An isoleucine on a helix near the target's C terminus sat at the centre of this binding site, ringed by side chains from the binder. The target was a helix-turn-helix domain-containing protein, and the binder was an 87-residue minibinder.

Target sequence: MSTSTPASLPRPREAGDATRLLLTVEQAARRLSVGRTTMFKLIKSGDVDSVRIGHARRVPAEALTAYINRLARNAA

Starting binder sequence: SAKEAIQLLDDFLADVKANREKYAGARSILKEAIKDLKKAIKGGGTIEELRAIGRKTFKKLKKTGNLAAQVKFILTFMKVQKVLRAQ

Modelled complex:
């Protein structure tokens, strides 16, 4: 079971490591089946967390799940 | 309006039927949810009844791991509620 905390740092897990995938913006957009422009809007607004590694912007996979969970709470 | 809400759900059902890969593992869950939501809307169901369907559906969708299905369902559900509230 993957866990996450409200922290900006990657964290070890109780079971298996390496579940902290860093996605390109395009990979993140594909996982949500949204357009690239939509993903950039979500990142700019802070709805989807991201990090910079050098010149590249990356989206932690858990940021997508966190976004979805917040959407669900607000919807229901 | 209820008519607009039904149209949104019909459009979503069409998308689920047409895009087997996008909704892999989630198709039956989505079809059942769309059916239940349409029935509740047509039968004058309460806002709480709609929300209960939404919560139940999202719990099932989380287990599939299909993020696209989760996002599409939640966004459609929000639009349905919005058009039901609108005059």
């Amino acid at each position: 079971m993957s866990t996450s905390t409200p922290a900006s740092l990657p964290r070890p897990r109780e079971a298996g490591d390496a579940t902290r995938l860093l996605l390109t913006v395009e990979q993140a957009a594909r996982r949500l089946s949204v357009g690239r422009t939509t993903m950039f809007k979500l990142i700019k607004s802070g709805d989807v967390d991201s990090v910079r590694i050098g010149h590249a912007r990356r989206v932690p996979a858990e940021a997508l799940t966190a976004y979805i969970n917040r959407l669900a709470r607000n919807a229901a | 309006s209820a008519k607009e809400a039904i149209q949104l759900l019909d459009d979503f059902l069409a998308d689920v039927k047409a895009n087997r890969e996008k909704y892999a593992g989630a198709r039956s869950i989505l079809k059942e949810a769309i059916k239940d939501l349409k029935k509740a809307i047509k039968g004058g169901g309460t806002i709480e009844e709609l929300r209960a369907i939404g919560r139940k559906t999202f719990k099932k969708l989380k287990k599939t791991g299909n993020l696209a299905a989760q996002v599409k369902f939640i966004l459609t559900f929000m639009k349905v509620q919005k058009v039901l509230r609108a005059q």

Every complex described here was modelled, and every binding outcome was predicted from those models rather than measured.

That isoleucine, target I68, was met by binder F58 from helix 3 and by L67, Q70 and V71 from helix 4. To one side, the start of binder helix 4 and the loop residue K22 reached target R31, L32 and S33. To the other, helices 3 and 4 extended over target L71, A72, A75 and A76. Each mutant was made from, and compared with, the best design so far, called the reference.

## Mutant 1: I74N

Consider I74N. Relative to the starting design, its predicted affinity for the target was sharply lowered. Binder I74, on helix 4, had rested against target L71 and A72, and with asparagine there the model found no reliable binding arrangement. Asparagine is close to isoleucine in size but polar, so the likely cost was burying an amide against nonpolar side chains that could not replace its hydrogen bonds to water. The starting design remained the reference.

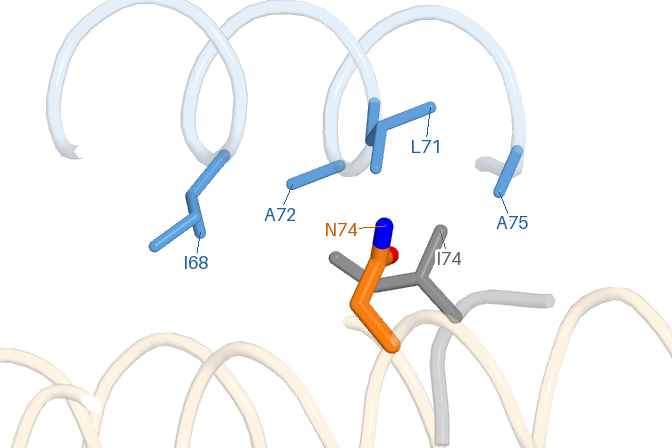
Binder I74N beside target I68, L71, A72 and A75, with the old side chain in gray, the new one in orange and target residues in blue. Here and below, any dashes link polar atoms that lie close in one sampled model; only those that persist from model to model count as bonds in the text.

## Mutant 2: K72H

In the K72H mutant, the modelled interaction with the target was greatly strengthened. The lysine, on binder helix 4, had made no lasting contact. Histidine lay against target S33 and hydrogen-bonded to the backbone of L32 and S33. Nearby, binder A68 gained contact with target L32, while binder L67 lost contact with target R31. The compact imidazole ring probably presented its nitrogens to this exposed backbone more precisely than a long, flexible lysine could present its amine. This mutant became the reference.

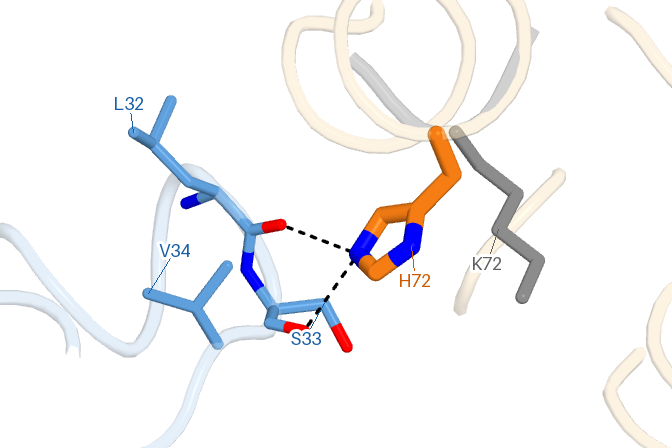
Binder K72H beside target L32, S33 and V34.

## Mutant 3: A40V and H72K

As a result of A40V and H72K, much predicted affinity was lost. Binder position 40, on helix 2, had no stable contact with the target as either alanine or valine. Restoring lysine at position 72 removed the hydrogen bonds to target L32 and S33. Because this undid the previous gain, H72K was the likely cause, although A40V was never tested alone. Neither mutation was kept.

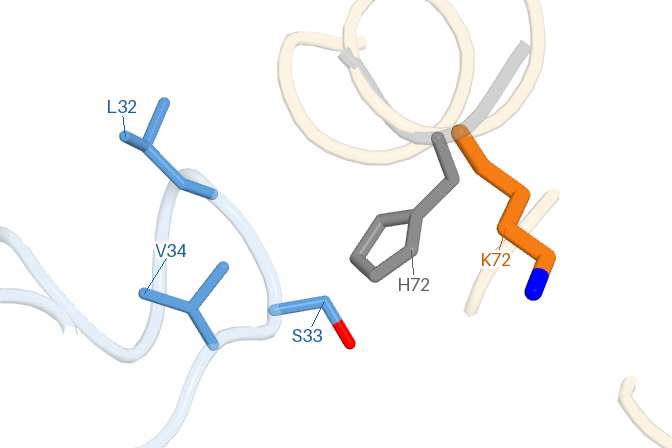
Binder H72K beside target L32, S33 and V34.

## Mutant 4: F58T and Q81M

Predicted binding with F58T and Q81M worsened. The ring of binder F58 had covered target I68 and A72, whereas the shorter threonine only grazed A72. Binder Q81, late in helix 4, had hydrogen-bonded to the backbone of target A75. Methionine, whose side chain has no donor, made no lasting contact. Either loss could have accounted for the decline, and the reference stayed as it was.

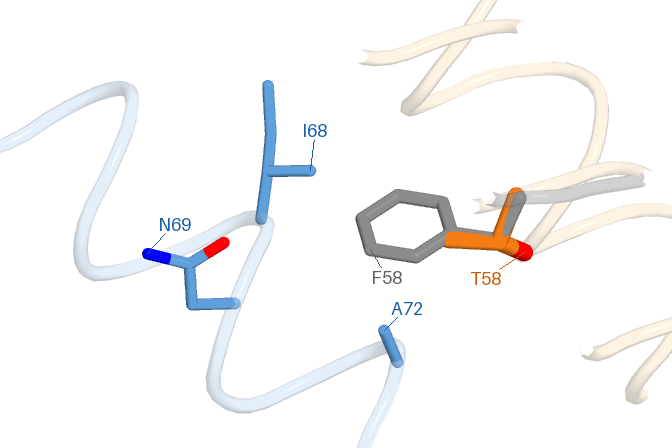
Binder F58T beside target I68, N69 and A72.

## Mutant 5: R51A and I74R

Consider R51A with I74R. Computed affinity fell far below that of the reference, and the binder could not be placed with confidence. Binder R51, on helix 3, had only brushed target A75 and A76, while I74 had sat against target L71 and A72. A long, charged arginine on that nonpolar patch seemed the likelier problem, in keeping with I74N, though the two mutations were not separated. Both were dropped.

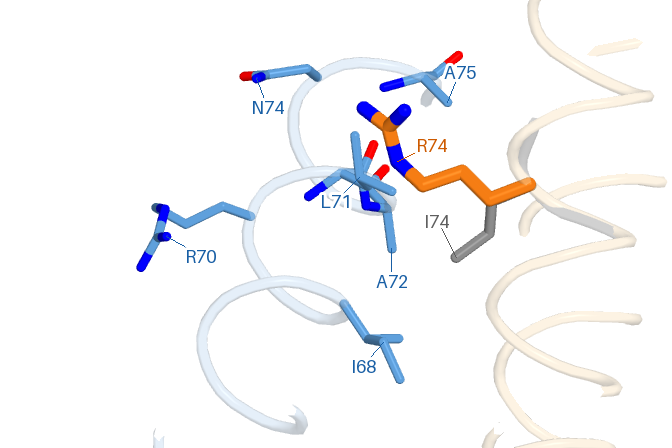
Binder I74R, laid onto the reference's pose, beside target I68, R70, L71, A72, N74 and A75.

## Mutant 6: A68L and I74V

In the mutant carrying A68L and I74V, the predicted interaction was severely weakened, and no dependable complex emerged. Binder A68, early in helix 4, had touched target L32 and formed a backbone-to-backbone hydrogen bond with target R31. Such a close approach may have left too little room for leucine. Valine at position 74 stayed hydrophobic but offered target L71 and A72 one carbon fewer. This mutant alone could not apportion the blame, and it was set aside.

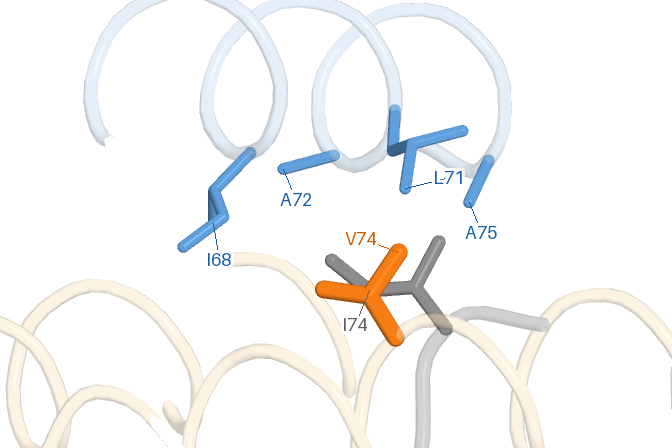
Binder I74V beside target I68, L71, A72 and A75.

## Mutant 7: H72E

As a result of H72E, a large share of the expected affinity was lost, and the model no longer settled on a binding mode. Binder H72 had hydrogen-bonded to the backbone of target L32 and S33, where a helix gave way to a loop. Helix ends of this kind often expose carbonyl oxygens. Histidine can donate a hydrogen bond to them, whereas a charged glutamate cannot and would probably be repelled. The reference kept H72.

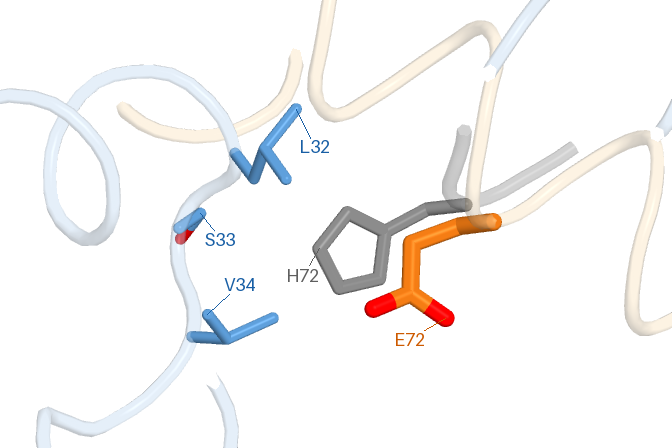
Binder H72E beside target L32, S33 and V34.

## Mutant 8: Q81Y

Modelled binding with Q81Y worsened. The hydrogen bond from binder Q81 to the backbone of target A75 disappeared, and tyrosine found no stable contact in its place. Binder R55 also lost touch with target A76, and binder V71 with target I68. Tyrosine can donate a hydrogen bond, but its rigid ring presumably held the hydroxyl away from the spot that glutamine's amide had reached. Q81 was retained.

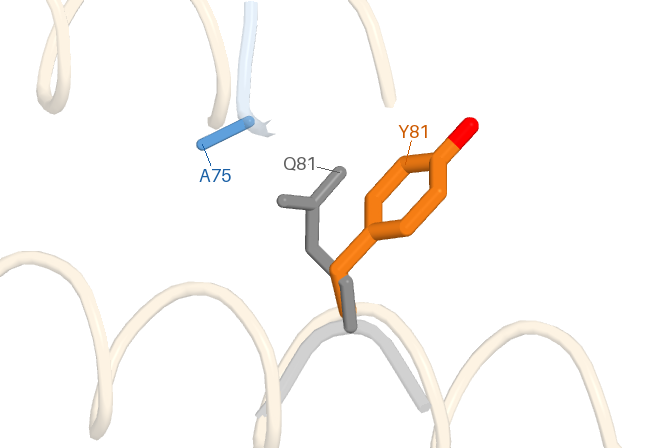
Binder Q81Y beside target A75.

## Mutant 9: K22L and A68S

Consider K22L with A68S. Relative to the reference, predicted affinity was greatly lowered, with no trustworthy placement of the binder. Binder K22 had leaned on target S33 from a loop, and binder A68 had sat against target R31 and L32. Leucine may have suited that polar edge poorly, and serine, though small, may have brought an unsatisfied hydroxyl up to L32. Their effects could not be told apart, and neither was carried forward.

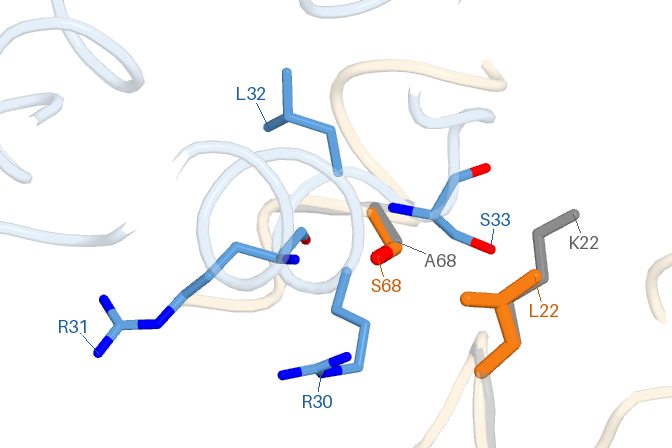
Binder A68S and K22L, laid onto the reference's pose, beside target R30, R31, L32 and S33.

## Mutant 10: R51K and I74V

In the mutant carrying R51K and I74V, the computed interaction was strengthened. Where binder R51 had only skimmed the target's C terminus, lysine lay against A76 and hydrogen-bonded to its backbone. Binder V74 kept the contacts with target L71 and A72 that isoleucine had made. The new hydrogen bond offered a plausible explanation, but neither mutation was isolated. Valine was evidently acceptable here, which suggested that A68L had been the trouble in mutant 6. Both mutations joined K72H in the new reference.

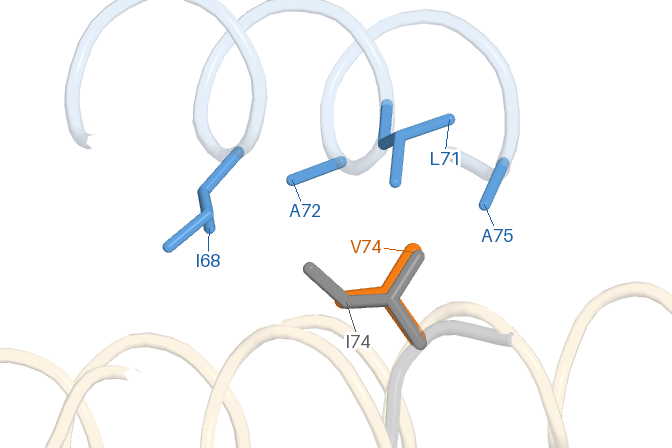
Binder I74V beside target I68, L71, A72 and A75.

## Mutant 11: K51I and F58W

As a result of K51I and F58W, predicted affinity dropped steeply, leaving no credible complex to inspect. An isoleucine side chain could not reproduce the hydrogen bond from binder K51 to target A76. Tryptophan kept position 58 aromatic, but may have been too broad for the space that phenylalanine had filled over target I68 and A72. Either or both could have been responsible, and the reference was unchanged.

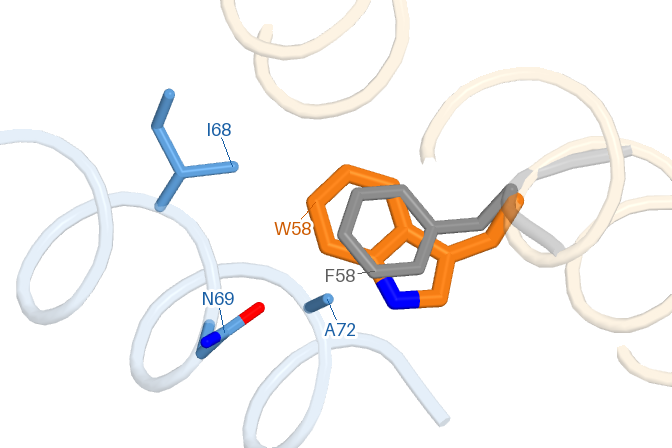
Binder F58W, laid onto the reference's pose, beside target I68, N69 and A72.

## Mutant 12: A68W

Expected binding with A68W worsened drastically, and the binder's position became uncertain. The methyl group of binder A68 had been tucked against target L32, where a bulky indole probably held the chains apart. This single mutation showed that the position was sensitive in its own right. Together with the leucine and serine double mutants, it suggested a need for something both small and nonpolar. Alanine stayed.

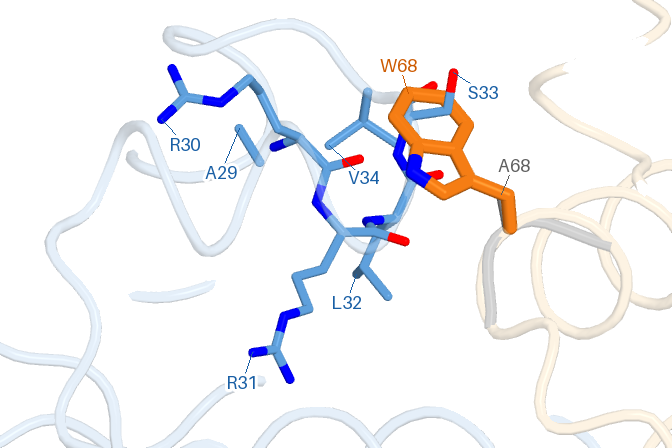
Binder A68W, laid onto the reference's pose, beside target A29, R30, R31, L32, S33 and V34.

## Mutant 13: K22Q and Q81W

Consider K22Q with Q81W. Modelled affinity was far lower than that of the reference, and no well-defined complex was found. The mutations altered opposite ends of the interface, where binder K22 had met target S33 and binder Q81 had bonded to the backbone of target A75. Tryptophan may have forfeited that bond as tyrosine had, but the share due to K22Q was unknown. Both were discarded.

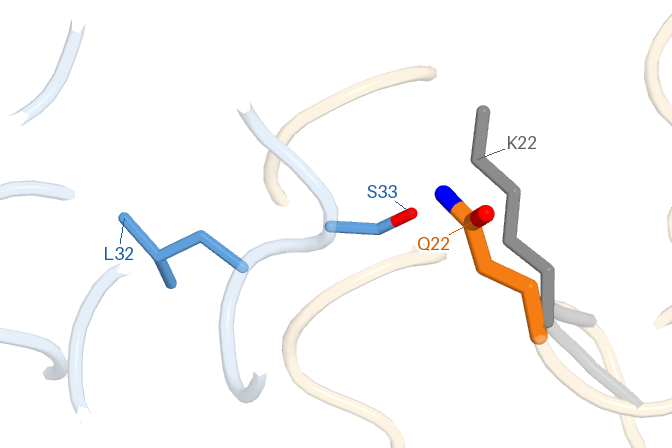
Binder K22Q, laid onto the reference's pose, beside target L32 and S33.

## Mutant 14: S28A

In the S28A mutant, the predicted interaction was essentially preserved. Binder position 28, on helix 2, made no persistent contact with the target before or after, so removing its hydroxyl apparently mattered little to the interface. With no clear gain, the reference kept serine.

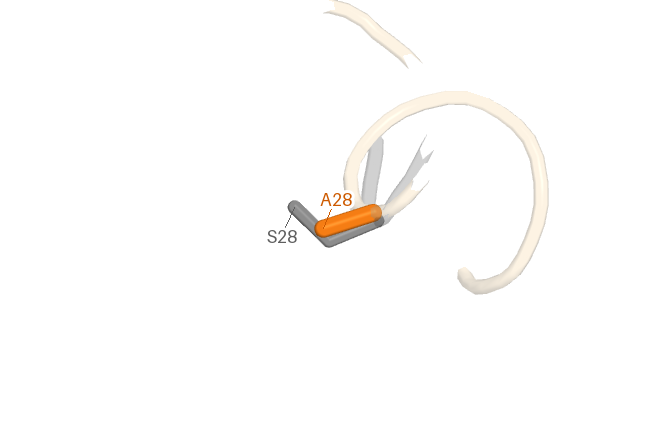
Binder S28A, with no target residue near enough to be drawn.

## Mutant 15: K22Y

As a result of K22Y, a great deal of computed affinity was lost, and the model gave no reliable bound arrangement. Binder K22 had simply rested against target S33, a modest contact that did not explain so large an effect. Lysine's charge or flexibility may have mattered in this loop, which would also fit the double mutants containing K22L and K22Q. Lysine was retained.

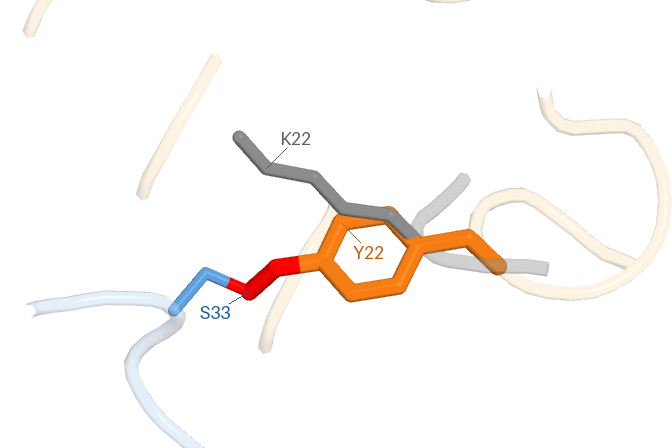
Binder K22Y beside target S33.

## Mutant 16: G54F and V71L

Predicted binding with G54F and V71L improved. Glycine on binder helix 3 had made no lasting contact, whereas phenylalanine spread over target A72, A75 and A76, whose small side chains probably left room for a ring. Leucine at binder position 71 met target L32 and I68, as valine had. Elsewhere, binder L67, L75 and M78 lost contact with target L32, L71 and A75, respectively. The added aromatic surface plausibly outweighed those losses, though neither mutation was tested alone. Both were kept.

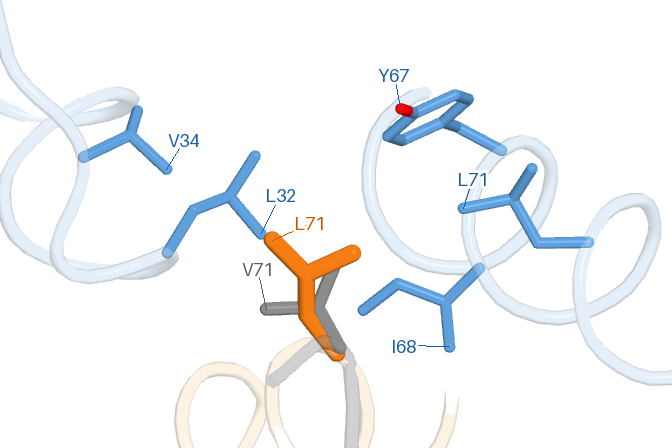
Binder V71L beside target L32, V34, Y67, I68 and L71.

## The final design and the target's preferences

Mutant 16 was the best design overall, carrying R51K, G54F, V71L, K72H and I74V. It was predicted to bind far better than the starting design, and its interface was modelled with confidence.

Final binder sequence: SAKEAIQLLDDFLADVKANREKYAGARSILKEAIKDLKKAIKGGGTIEELKAIFRKTFKKLKKTGNLAAQLHFVLTFMKVQKVLRAQ

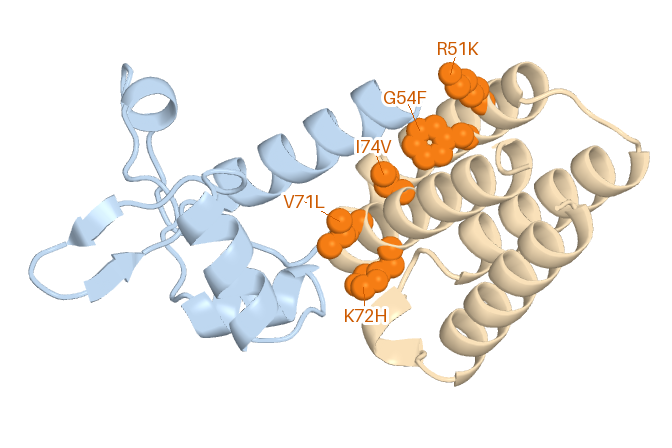
The whole final complex, with the target in pale blue, the binder in pale orange and the side chains that differ from the start as orange spheres.

The predictions favored a hydrophobic centre matched in size to the target's surface. Binder F58, L67 and L71 gathered around target I68, valine or isoleucine at binder position 74 covered target L71 and A72, and the small binder A68 fitted against target L32. Added bulk was favored in the pairing of G54F with V71L, which put a ring over the target's C-terminal alanines.

At the edges, the predictions favored side chains able to hydrogen-bond to the target's backbone: binder H72 at target L32 and S33, Q81 at target A75, and K51 at target A76. Histidine had the clearest support, while K51 was only ever judged alongside another mutation. Lysine was also preferred at binder position 22, for less obvious reasons.

On the binder, the predictions argued against polar or charged residues at position 74, bulk at 68, lysine or glutamate at 72, and aromatic rings at 22 or 81. On the weaker evidence of double mutants, they also discouraged serine at 68 and either shrinking or enlarging F58.